Researcher: The target is a bacterial HDOD domain-containing protein.

Target sequence: MSQSSFNEHRLAQAKKIVGKITLPAQPGIVVEINKELNQEHPDFQNIAKLVAQDAGMAARVINVINSPFFGLARKVNSIAQALTLMGLENFKKVILTACLQEKFEGSSDTDKVFWSHSVHTAVVAESLAKANRAMLVAEAITPDQAYMAGLFHDISIPILLKKSADYAPFTGVAMSHKRDIIEEEDRLVGSDHCVVGGLLARSWSVPDPVCKAIIHHHASPAQLHEGAPVKLISLVQVADYIAYVYGYSIGKMDRIIEGEWDVDEWAENHDQTLDALHLGAEDLRDFKEEIFEQLHAEP

Starting minibinder: MKKFSKEEKLQITRLFIKQVNKELDLGYKDEDYPKFTVEDFSEDSPLFKDIMELLVEKDGLNAWQYKRLAKFFSIEIVN

Backbone model:
């Protein structure tokens, strides 16, 4: 089967599975934020009021904002203060994070590993995008898009687990940086976490380049179609690698895959991915070290 | 690292300023972007330093991200 025909098969199968499950609905607060972003003069007070009415959501939002990963110069104590400091567009990123946390961070060890990996990948992807913003502008890629791509990249895993017990063996490999796993996933369970995740993200009004990055985050460069957002896909793949290895280093991830743990080995096998980002192996090693320090500072 | 033609670097510089302006509301207008030159974005230029300081203050740019981004703008131009 050609790569183009396999991608068409993936989309058709994912639509079939999605049609048979209840996807989590886009949270009402995200709908309201999008409406305000489309206004000439957004009403920040209305958004702050909506968030503040839910004390659990408000507390979660403040915790997300005050984490070391957001890099604000000062901590915030209220939603209104947060909106003043970061503006509505950046605040939407925080709301999406809090909403996903509420939906998908469970009490089981597996749920905690999934959520931790998703957040780490989001932070790493955003950090990479900020460092390489000049090269990303040609594809209109922003650090916020990188954050979203990292956050959502594995979002379908808990959904597929709930749908089929046969998916459980794939959770470790699916969260890893290993390429070329989606064909086995498709053969055994009828779809894959990448394409289902992309469709879910689209239903939450996530921008198309981000959805495509989710769909292709396990693809090699040879598997990408013309017009694919190669730099964003590459950025997510690097972030996924760093987040996975970091998760292992702190005892949260198992060593499921056998190869490509060492940064030099990974870089040698992913030279086209690094070339898309104008990174060499030395750059990747330095970046990984800086990111590990950033992530380790999290309480 | 890839070397860029003067035209490529200028286009990337203008797109960079446009994206940062949209994100941080720097007050630039469409008519301003053609006026920027490659020399405006050298590591020592006031424009470069002003924009980088705003990214540190408002976007949380850290020291290694700063250094990496600054290294990009120091890339030698190929004619």
């Amino acid at each position: 089967m050609s790569q183009s025909s396999f991608n068409e098969h993936r989309l058709a199968q994912a639509k079939k599975i999605v049609g048979k499950i209840t996807l989590p609905a886009q949270p009402g607060i995200v709908v309201e934020i999008n409406k305000e972003l489309n206004q000439e003069h957004p009403d920040f007070q209305n958004i702050a009021k909506l968030v503040a009415q839910d004390a659990g959501m408000a507390a979660r939002v403040i915790n997300v904002i005050n984490s070391p990963f957001f890099g604000l110069a000062r901590k915030v104590n209220s939603i209104a203060q947060a909106l003043t400091l970061m503006g509505l567009e950046n605040f939407k990123k925080v709301i999406l994070t809090a909403c996903l946390q509420e939906k998908f961070e469970g009490s089981s060890d597996t749920d905690k590993v999934f959520w931790s990996h998703s957040v780490h990948t989001a932070v790493v992807a955003e950090s990479l995008a900020k460092a390489n913003r000049a090269m990303l502008v040609a594809e209109a890629i922003t650090p916020d898009q990188a954050y979203m791509a990292g956050l959502f990249h594995d979002i379908s895993i808990p959904i597929l687990l709930k749908k089929s017990a046969d998916y459980a063996p794939f959770t470790g490999v699916a969260m890893s940086h290993k390429r070329d796993i989606i064909e086995e996933e498709d053969r055994l369970v009828g779809s894959d976490h990448c394409v289902v995740g992309g469709l879910l993200a689209r239903s939450w009004s996530v921008p198309d380049p981000v959805c495509k990055a989710i769909i292709h985050h396990h693809a090699s460069p040879a598997q990408l179609h013309e017009g694919a957002p190669v730099k964003l896909i590459s950025l997510v793949q690097v972030a996924d690698y760093i987040a996975y290895v970091y998760g292992y280093s702190i005892g949260k991830m198992d060593r499921i895959i056998e190869g490509e743990w060492d940064v030099d080995e990974w870089a040698e096998n992913h030279d086209q991915t690094l070339d898309a980002l104008h990174l060499g192996a030395e750059d990747l090693r330095d970046f990984k070290e800086e990111i590990f320090e950033q992530l380790h500072a999290e309480p | 690292m890839k070397k860029f033609s003067k035209e490529e670097k200028l286009q990337i510089t203008r797109l960079f300023i446009k994206q940062v302006n949209k994100e941080l509301d720097l007050g630039y207008k469409d008519e301003d972007y053609p006026k920027f030159t490659v020399e405006d974005f050298s590591e020592d230029s006031p424009l470069f330093k002003d924009i980088m300081e705003l990214l540190v203050e408002k976007d949380g740019l850290n020291a290694w991200q700063y250094k990496r981004l600054a290294k990009f703008f120091s890339i030698e131009i190929v004619n």

Modeller: All structures and effects on binding here are computed predictions, not measurements.

Researcher: What does Gln11Arg + Arg68Met + Leu69Ile do to the binder?

Modeller: It ranks higher and becomes the running best. In helix 4, Met68 gives up arginine's hydrogen bonds and salt bridge, simply resting against target Ala131 and Asp283. Ile69 settles onto the same alanine, while Arg11 in helix 1 only grazes the target. Nonpolar packing may help, but no replacement is tested alone.

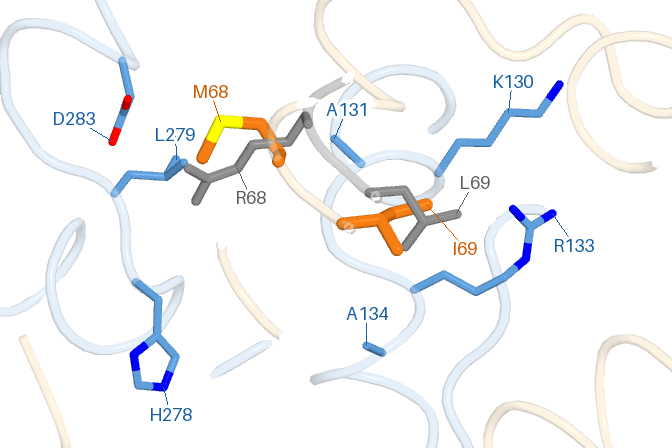
Arg68Met + Leu69Ile near target Ala131 and Asp283, with old side chains gray, new ones orange and target residues blue. These views use one predicted model apiece and draw its polar contacts as dashes; some don't hold up in repeat predictions, and the text doesn't count them.

Researcher: How about Leu15Phe + Asp59Tyr, in helices 1 and 3?

Modeller: Predicted binding is greatly reduced. Phe15 loosens leucine's contact with target Val137, and neutral Tyr59 cannot keep aspartate's salt bridges to target Lys130 and Arg133. Neither ring finds steady packing in return.

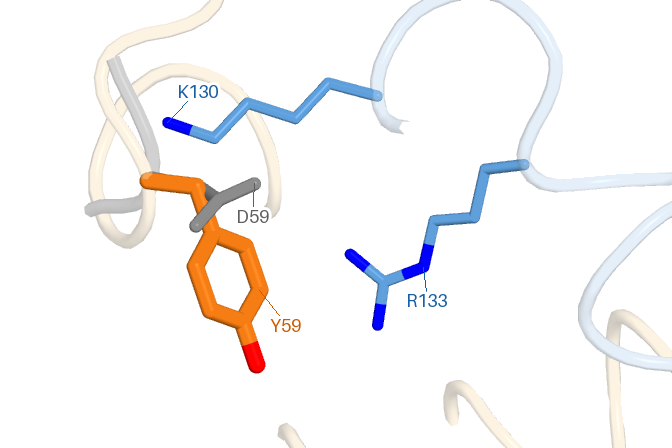
Asp59Tyr beside target Lys130 and Arg133.

Researcher: And Leu15Asn + Phe16Asp + Lys71Leu?

Modeller: It ranks far lower, with no reliable placement of the binder. In the running best, Leu15 and Phe16 cover target Val137, Arg133 and Ala134, while Lys71 in helix 4 pairs with target Asp283. Making that hydrophobic face polar and removing the lysine's charge could both hurt.

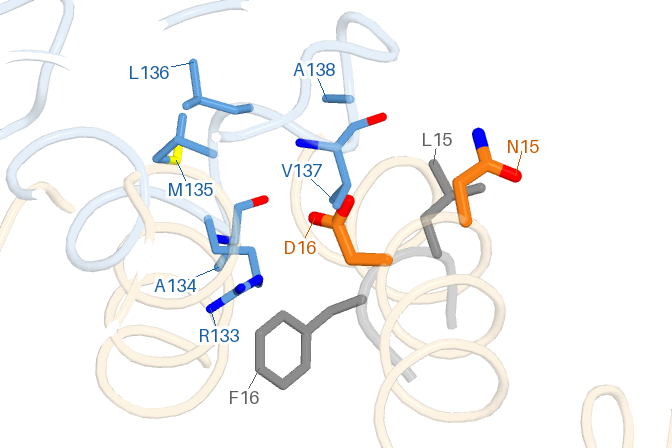
Leu15Asn + Phe16Asp laid onto the earlier pose, near target Arg133, Ala134 and Val137.

Researcher: What comes of Leu15Ala + Leu54Lys + Gln65Glu + Met68Arg?

Modeller: It is computed to be strongly unfavorable. Ala15 still meets target Val137, Glu65 in helix 4 keeps a hydrogen bond to target Ser127, and Arg68 bonds to the target backbone at Leu277 and His278. Position 54 in helix 3 stays off the interface. These contacts don't explain the drop.

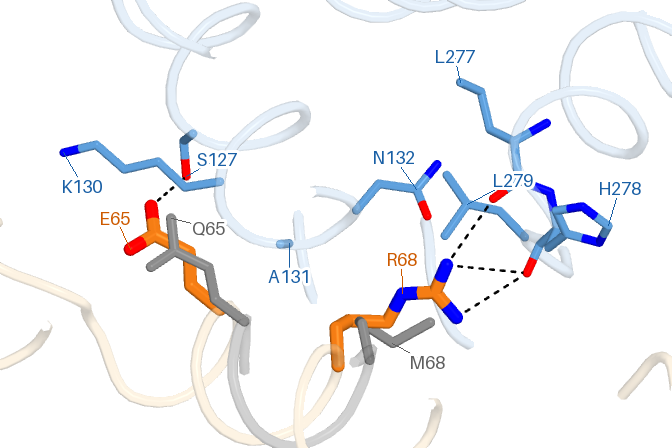
Gln65Glu + Met68Arg near target Ser127, Ala131, Leu277 and His278.

Researcher: What about Phe4Tyr + Lys22Ala + Tyr33Phe + Trp64Phe?

Modeller: Predicted binding is improved, and all four carry forward. In helix 4, the smaller Phe64 lets go of target Leu128 and Leu279 but retains Ala131, Asp283, Asp286 and Phe287. The ring at loop position 4 moves from target Met135 to His278, and binder Asn62 gains contact with target Glu290. Positions 22 and 33 make no steady contact, and the credit can't be assigned.

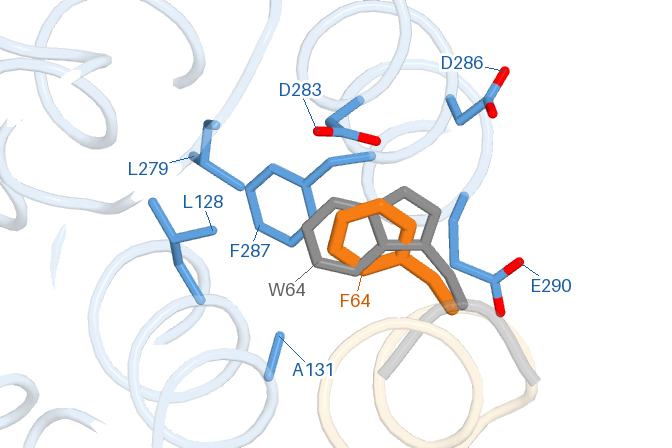
Trp64Phe among target Leu128, Ala131, Asp283 and Phe287.

Researcher: How does Leu15Val + Phe16Arg + Asn62Gln + Met68Leu fare?

Modeller: It is predicted to be very damaging, and the binding geometry becomes uncertain. Phe16 lies against target Arg133 and Ala134, so arginine there might trade packing for charge repulsion. The other three replacements also alter interface residues and may contribute.

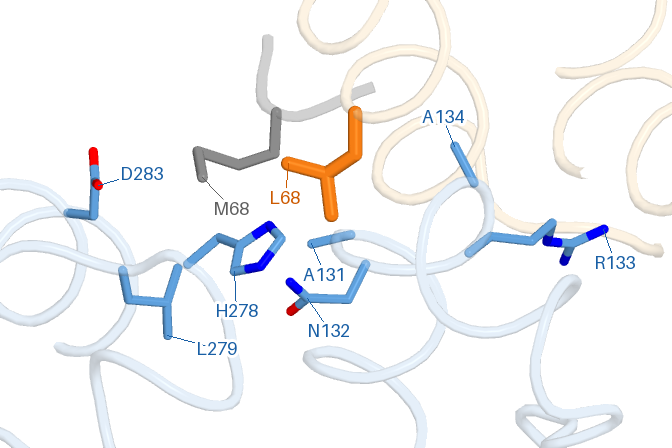
Met68Leu laid onto the earlier pose, near target Ala131 and Asp283.

Researcher: And a round with Glu23Asn + Phe64Leu?

Modeller: That ranks lower. Asn23 in helix 1 lacks the charge for glutamate's salt bridge to target Arg133. Leu64 keeps target Asp286 and Phe287 but misses Ala131 and Asp283, suggesting that a flat ring spans this surface better.

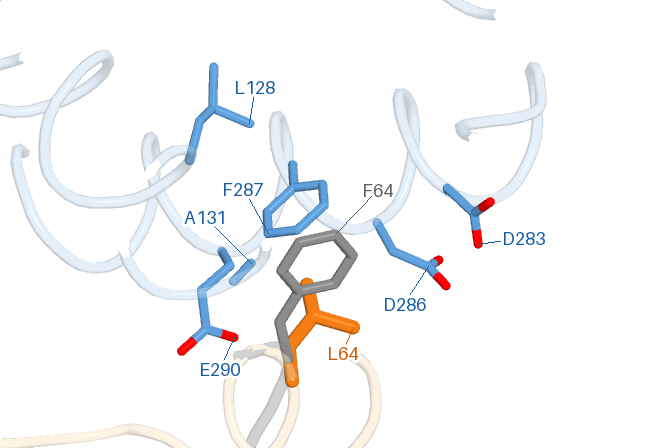
Phe64Leu near target Ala131, Asp283, Asp286 and Phe287.

Researcher: What happens with Leu15Met + Glu43Pro + Asp59Lys?

Modeller: It is computed to be favorable and becomes the running best. The longer, flexible Met15 reaches target Ala138 as well as Val137. Pro43 sits in a loop off the interface. Lys59 forfeits the salt bridges to target Lys130 and Arg133, so those appear dispensable, at least in this combination.

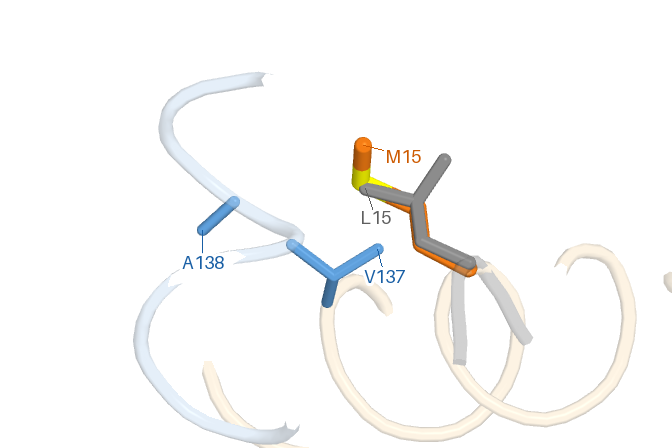
Leu15Met beside target Val137 and Ala138.

Researcher: From there, Met15Glu + Gln19Glu + Ser74Val?

Modeller: Predicted binding is reduced. Glu19 in helix 1 turns a hydrogen bond with target Arg133 into a salt bridge, but positions 15 and 19 both lose their packing against target Val137. Carboxylates probably suit that nonpolar spot poorly. Position 74 has no steady contact either way.

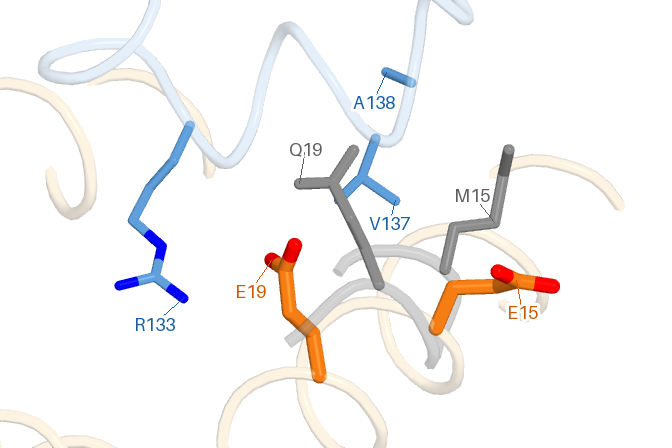
Met15Glu + Gln19Glu near target Arg133, Val137 and Ala138.

Researcher: What of Lys2Leu + Met68Phe?

Modeller: It ranks much lower. Phe68 adds target Phe287 to methionine's contacts. Leu2, in the opening loop, takes up target His278 while binder Met1 and Tyr4 lose it, and binder Asn62 leaves target Glu290. These exchanges don't clearly account for so large a fall.

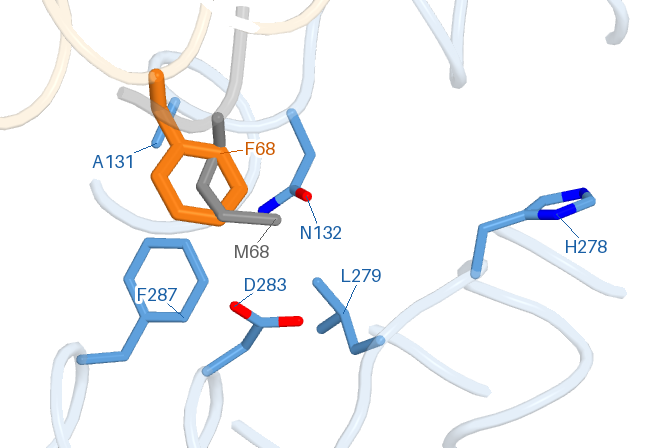
Met68Phe near target Ala131, Asp283 and Phe287.

Researcher: And Tyr4Ser + Gln19Tyr + Asn62His + Lys71Glu?

Modeller: The set is predicted to be highly damaging, and the binder sits differently. Position 19 leaves target Arg133 and Val137 for a patch including Met135, Glu139 and Lys231, while the other three lose their steady contacts. Glu71 may be repelled by target Asp283, the lysine's former partner.

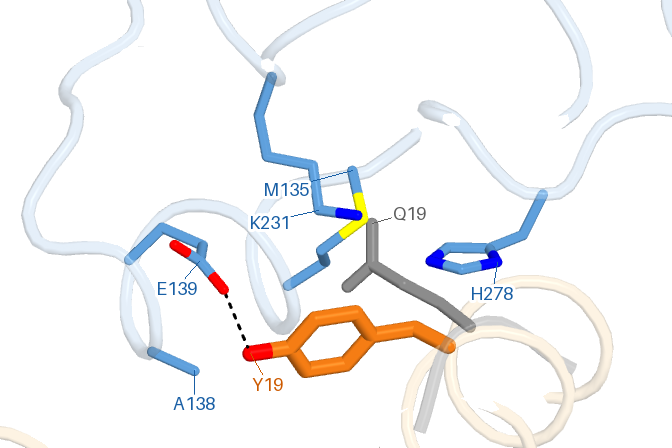
Gln19Tyr near target Met135, Glu139 and Lys231, with the old binder laid onto the new pose.

Researcher: How does Glu23Asp + Phe64Met compare?

Modeller: It ranks far below the running best. Asp23 preserves the salt bridge to target Arg133, but Met64 touches only target Phe287 and Glu290, abandoning Ala131, Asp283 and Asp286. Losing the ring is a plausible cause, though the shorter acid may matter too.

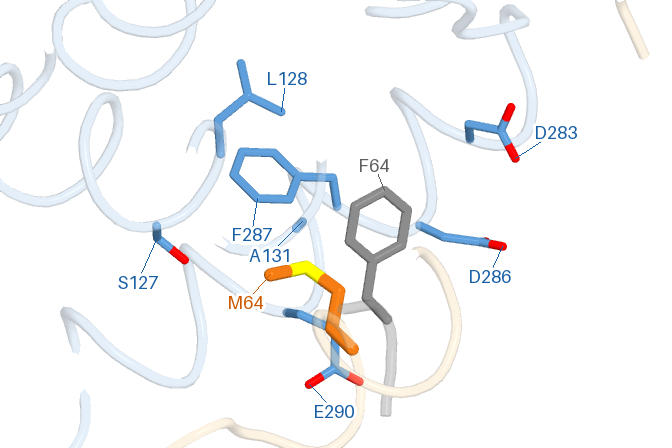
Phe64Met near target Ala131, Phe287 and Glu290.

Researcher: What about Tyr4Leu + Phe16Asp + Gln19Trp?

Modeller: Predicted binding is sharply reduced, and no dependable pose emerges. The replacements remove the rings lying on target His278, Arg133 and Ala134, along with the glutamine that bonds to that arginine. Again a charge at binder position 16 accompanies an uncertain pose, though never as a lone change.

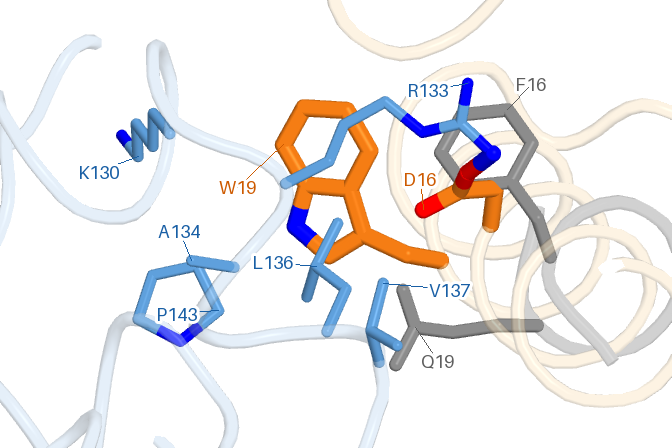
Phe16Asp + Gln19Trp near target Arg133, Ala134 and Val137.

Researcher: And Gln19Asp + Phe64Trp + Phe73Leu?

Modeller: That is computed to be very unfavorable. Asp19 pairs with target Arg133 but loses Val137, and Leu73 in helix 4 loses target Ala134. Trp64 makes extensive contacts, so the cost may lie in those two losses, although an earlier gain includes removing this tryptophan.

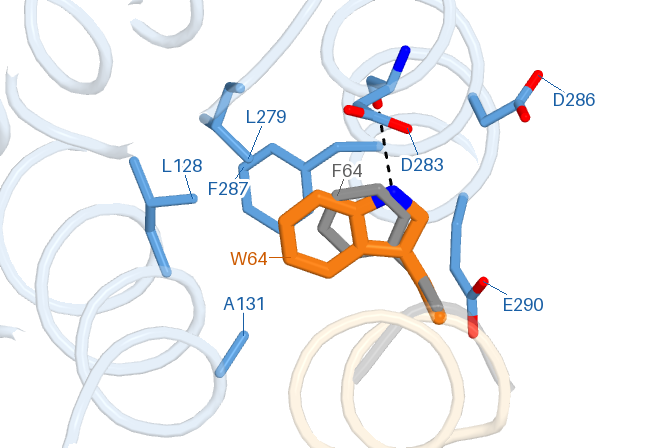
Phe64Trp among target Leu128, Leu279, Asp283 and Phe287.

Researcher: What does Met68Phe + Phe73Ile give?

Modeller: It is predicted to be advantageous, and both join the running best. Phe68 nestles among target Leu128, Ala131, Asn132, Met135, Leu277 and Leu279, a mostly hydrophobic pocket suited to a ring, and its backbone hydrogen-bonds to that asparagine. Ile73 holds on to target Ala134. Phe68 misses most of this pocket when paired with Lys2Leu, so its value seems to depend on the accompanying replacement.

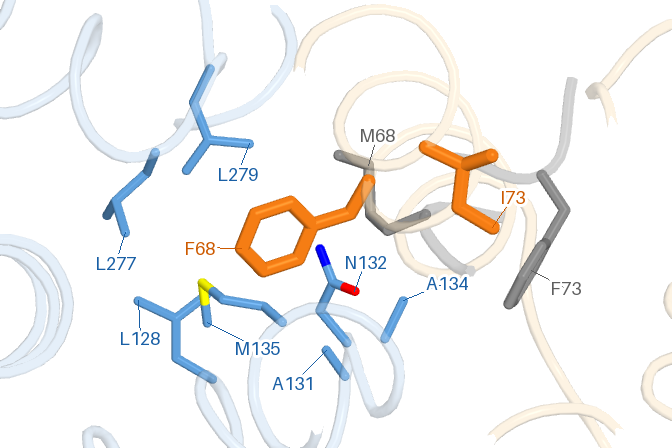
Met68Phe + Phe73Ile with target Leu128, Ala134, Met135, Leu277 and Leu279.

Researcher: How about Ile12Ser + Leu55Asp + Phe68Trp?

Modeller: It ranks far lower, and the pose shifts. Trp68 occupies the same pocket, but Ser12 in helix 1 loses isoleucine's hold on target Val137 and Ala138, and binder Met15 and Phe16 shed contacts too. Asp55 in helix 3 loses only a glancing touch. Lost hydrophobic packing or the bulkier ring could be responsible.

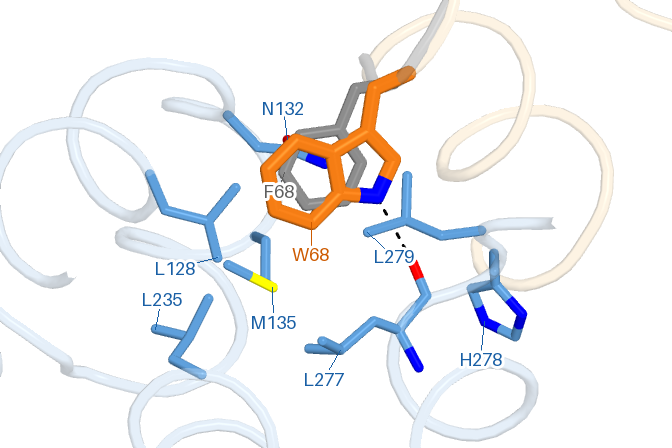
Phe68Trp among target Leu128, Met135, Leu277 and Leu279.

Researcher: And Val20Glu + Phe72Glu?

Modeller: Predicted binding is greatly reduced, with another shift in pose. Glu20 in helix 1 swaps packing against target Arg133 for a salt bridge. In helix 4, Glu72 hydrogen-bonds to target His278 but gives up the ring's coverage of Ala134, Met135, Ala138 and Lys231. The new polar contacts apparently cannot repay that loss.

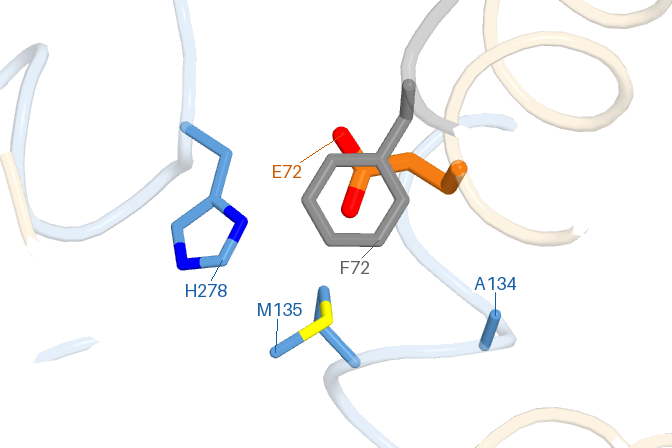
Phe72Glu near target Ala134, Met135 and His278, with the old binder laid onto the new pose.

Researcher: Which design is best overall?

Modeller: The running best after Met68Phe + Phe73Ile. It ranks far higher than the start, with a confidently predicted interface.

Its sequence: MKKYSKEEKLRITRMFIKQVNAELDLGYKDEDFPKFTVEDFSPDSPLFKDIMELLVEKKGLNAFQYKFIAKFISIEIVN

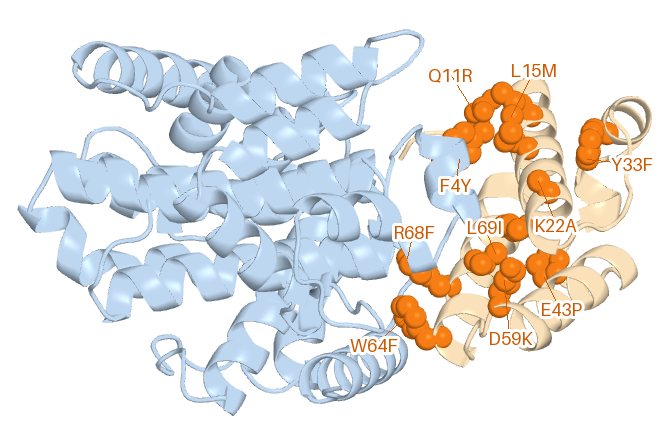
The final complex, with the target pale blue, the binder pale orange and side chains that differ from the start as orange spheres.

Researcher: What does this target want from a binder?

Modeller: The predictions favor hydrophobic packing from two helices, though grouped replacements make each preference an inference. On binder helix 4, that means phenylalanine at 64 against target Ala131 and Phe287, at 68 in the pocket lined by target Leu128, Met135 and Leu279, and at 72 over target Ala134 and Met135, with Ile73 alongside. On helix 1, Ile12 and Met15 cover target Val137, and Phe16 covers target Arg133 and Ala134.

Around this core, the favored design matches charges: binder Glu23 with target Arg133, binder Lys67 and Lys71 with target Asp283, and binder Glu76 with target Lys231. The predictions argue against polar or charged side chains at binder positions 12, 15, 16 and 72, acids at 19 or 71, and nonaromatic residues at 64. Designs that gain a salt bridge to target Arg133 while giving up hydrophobic packing consistently rank lower.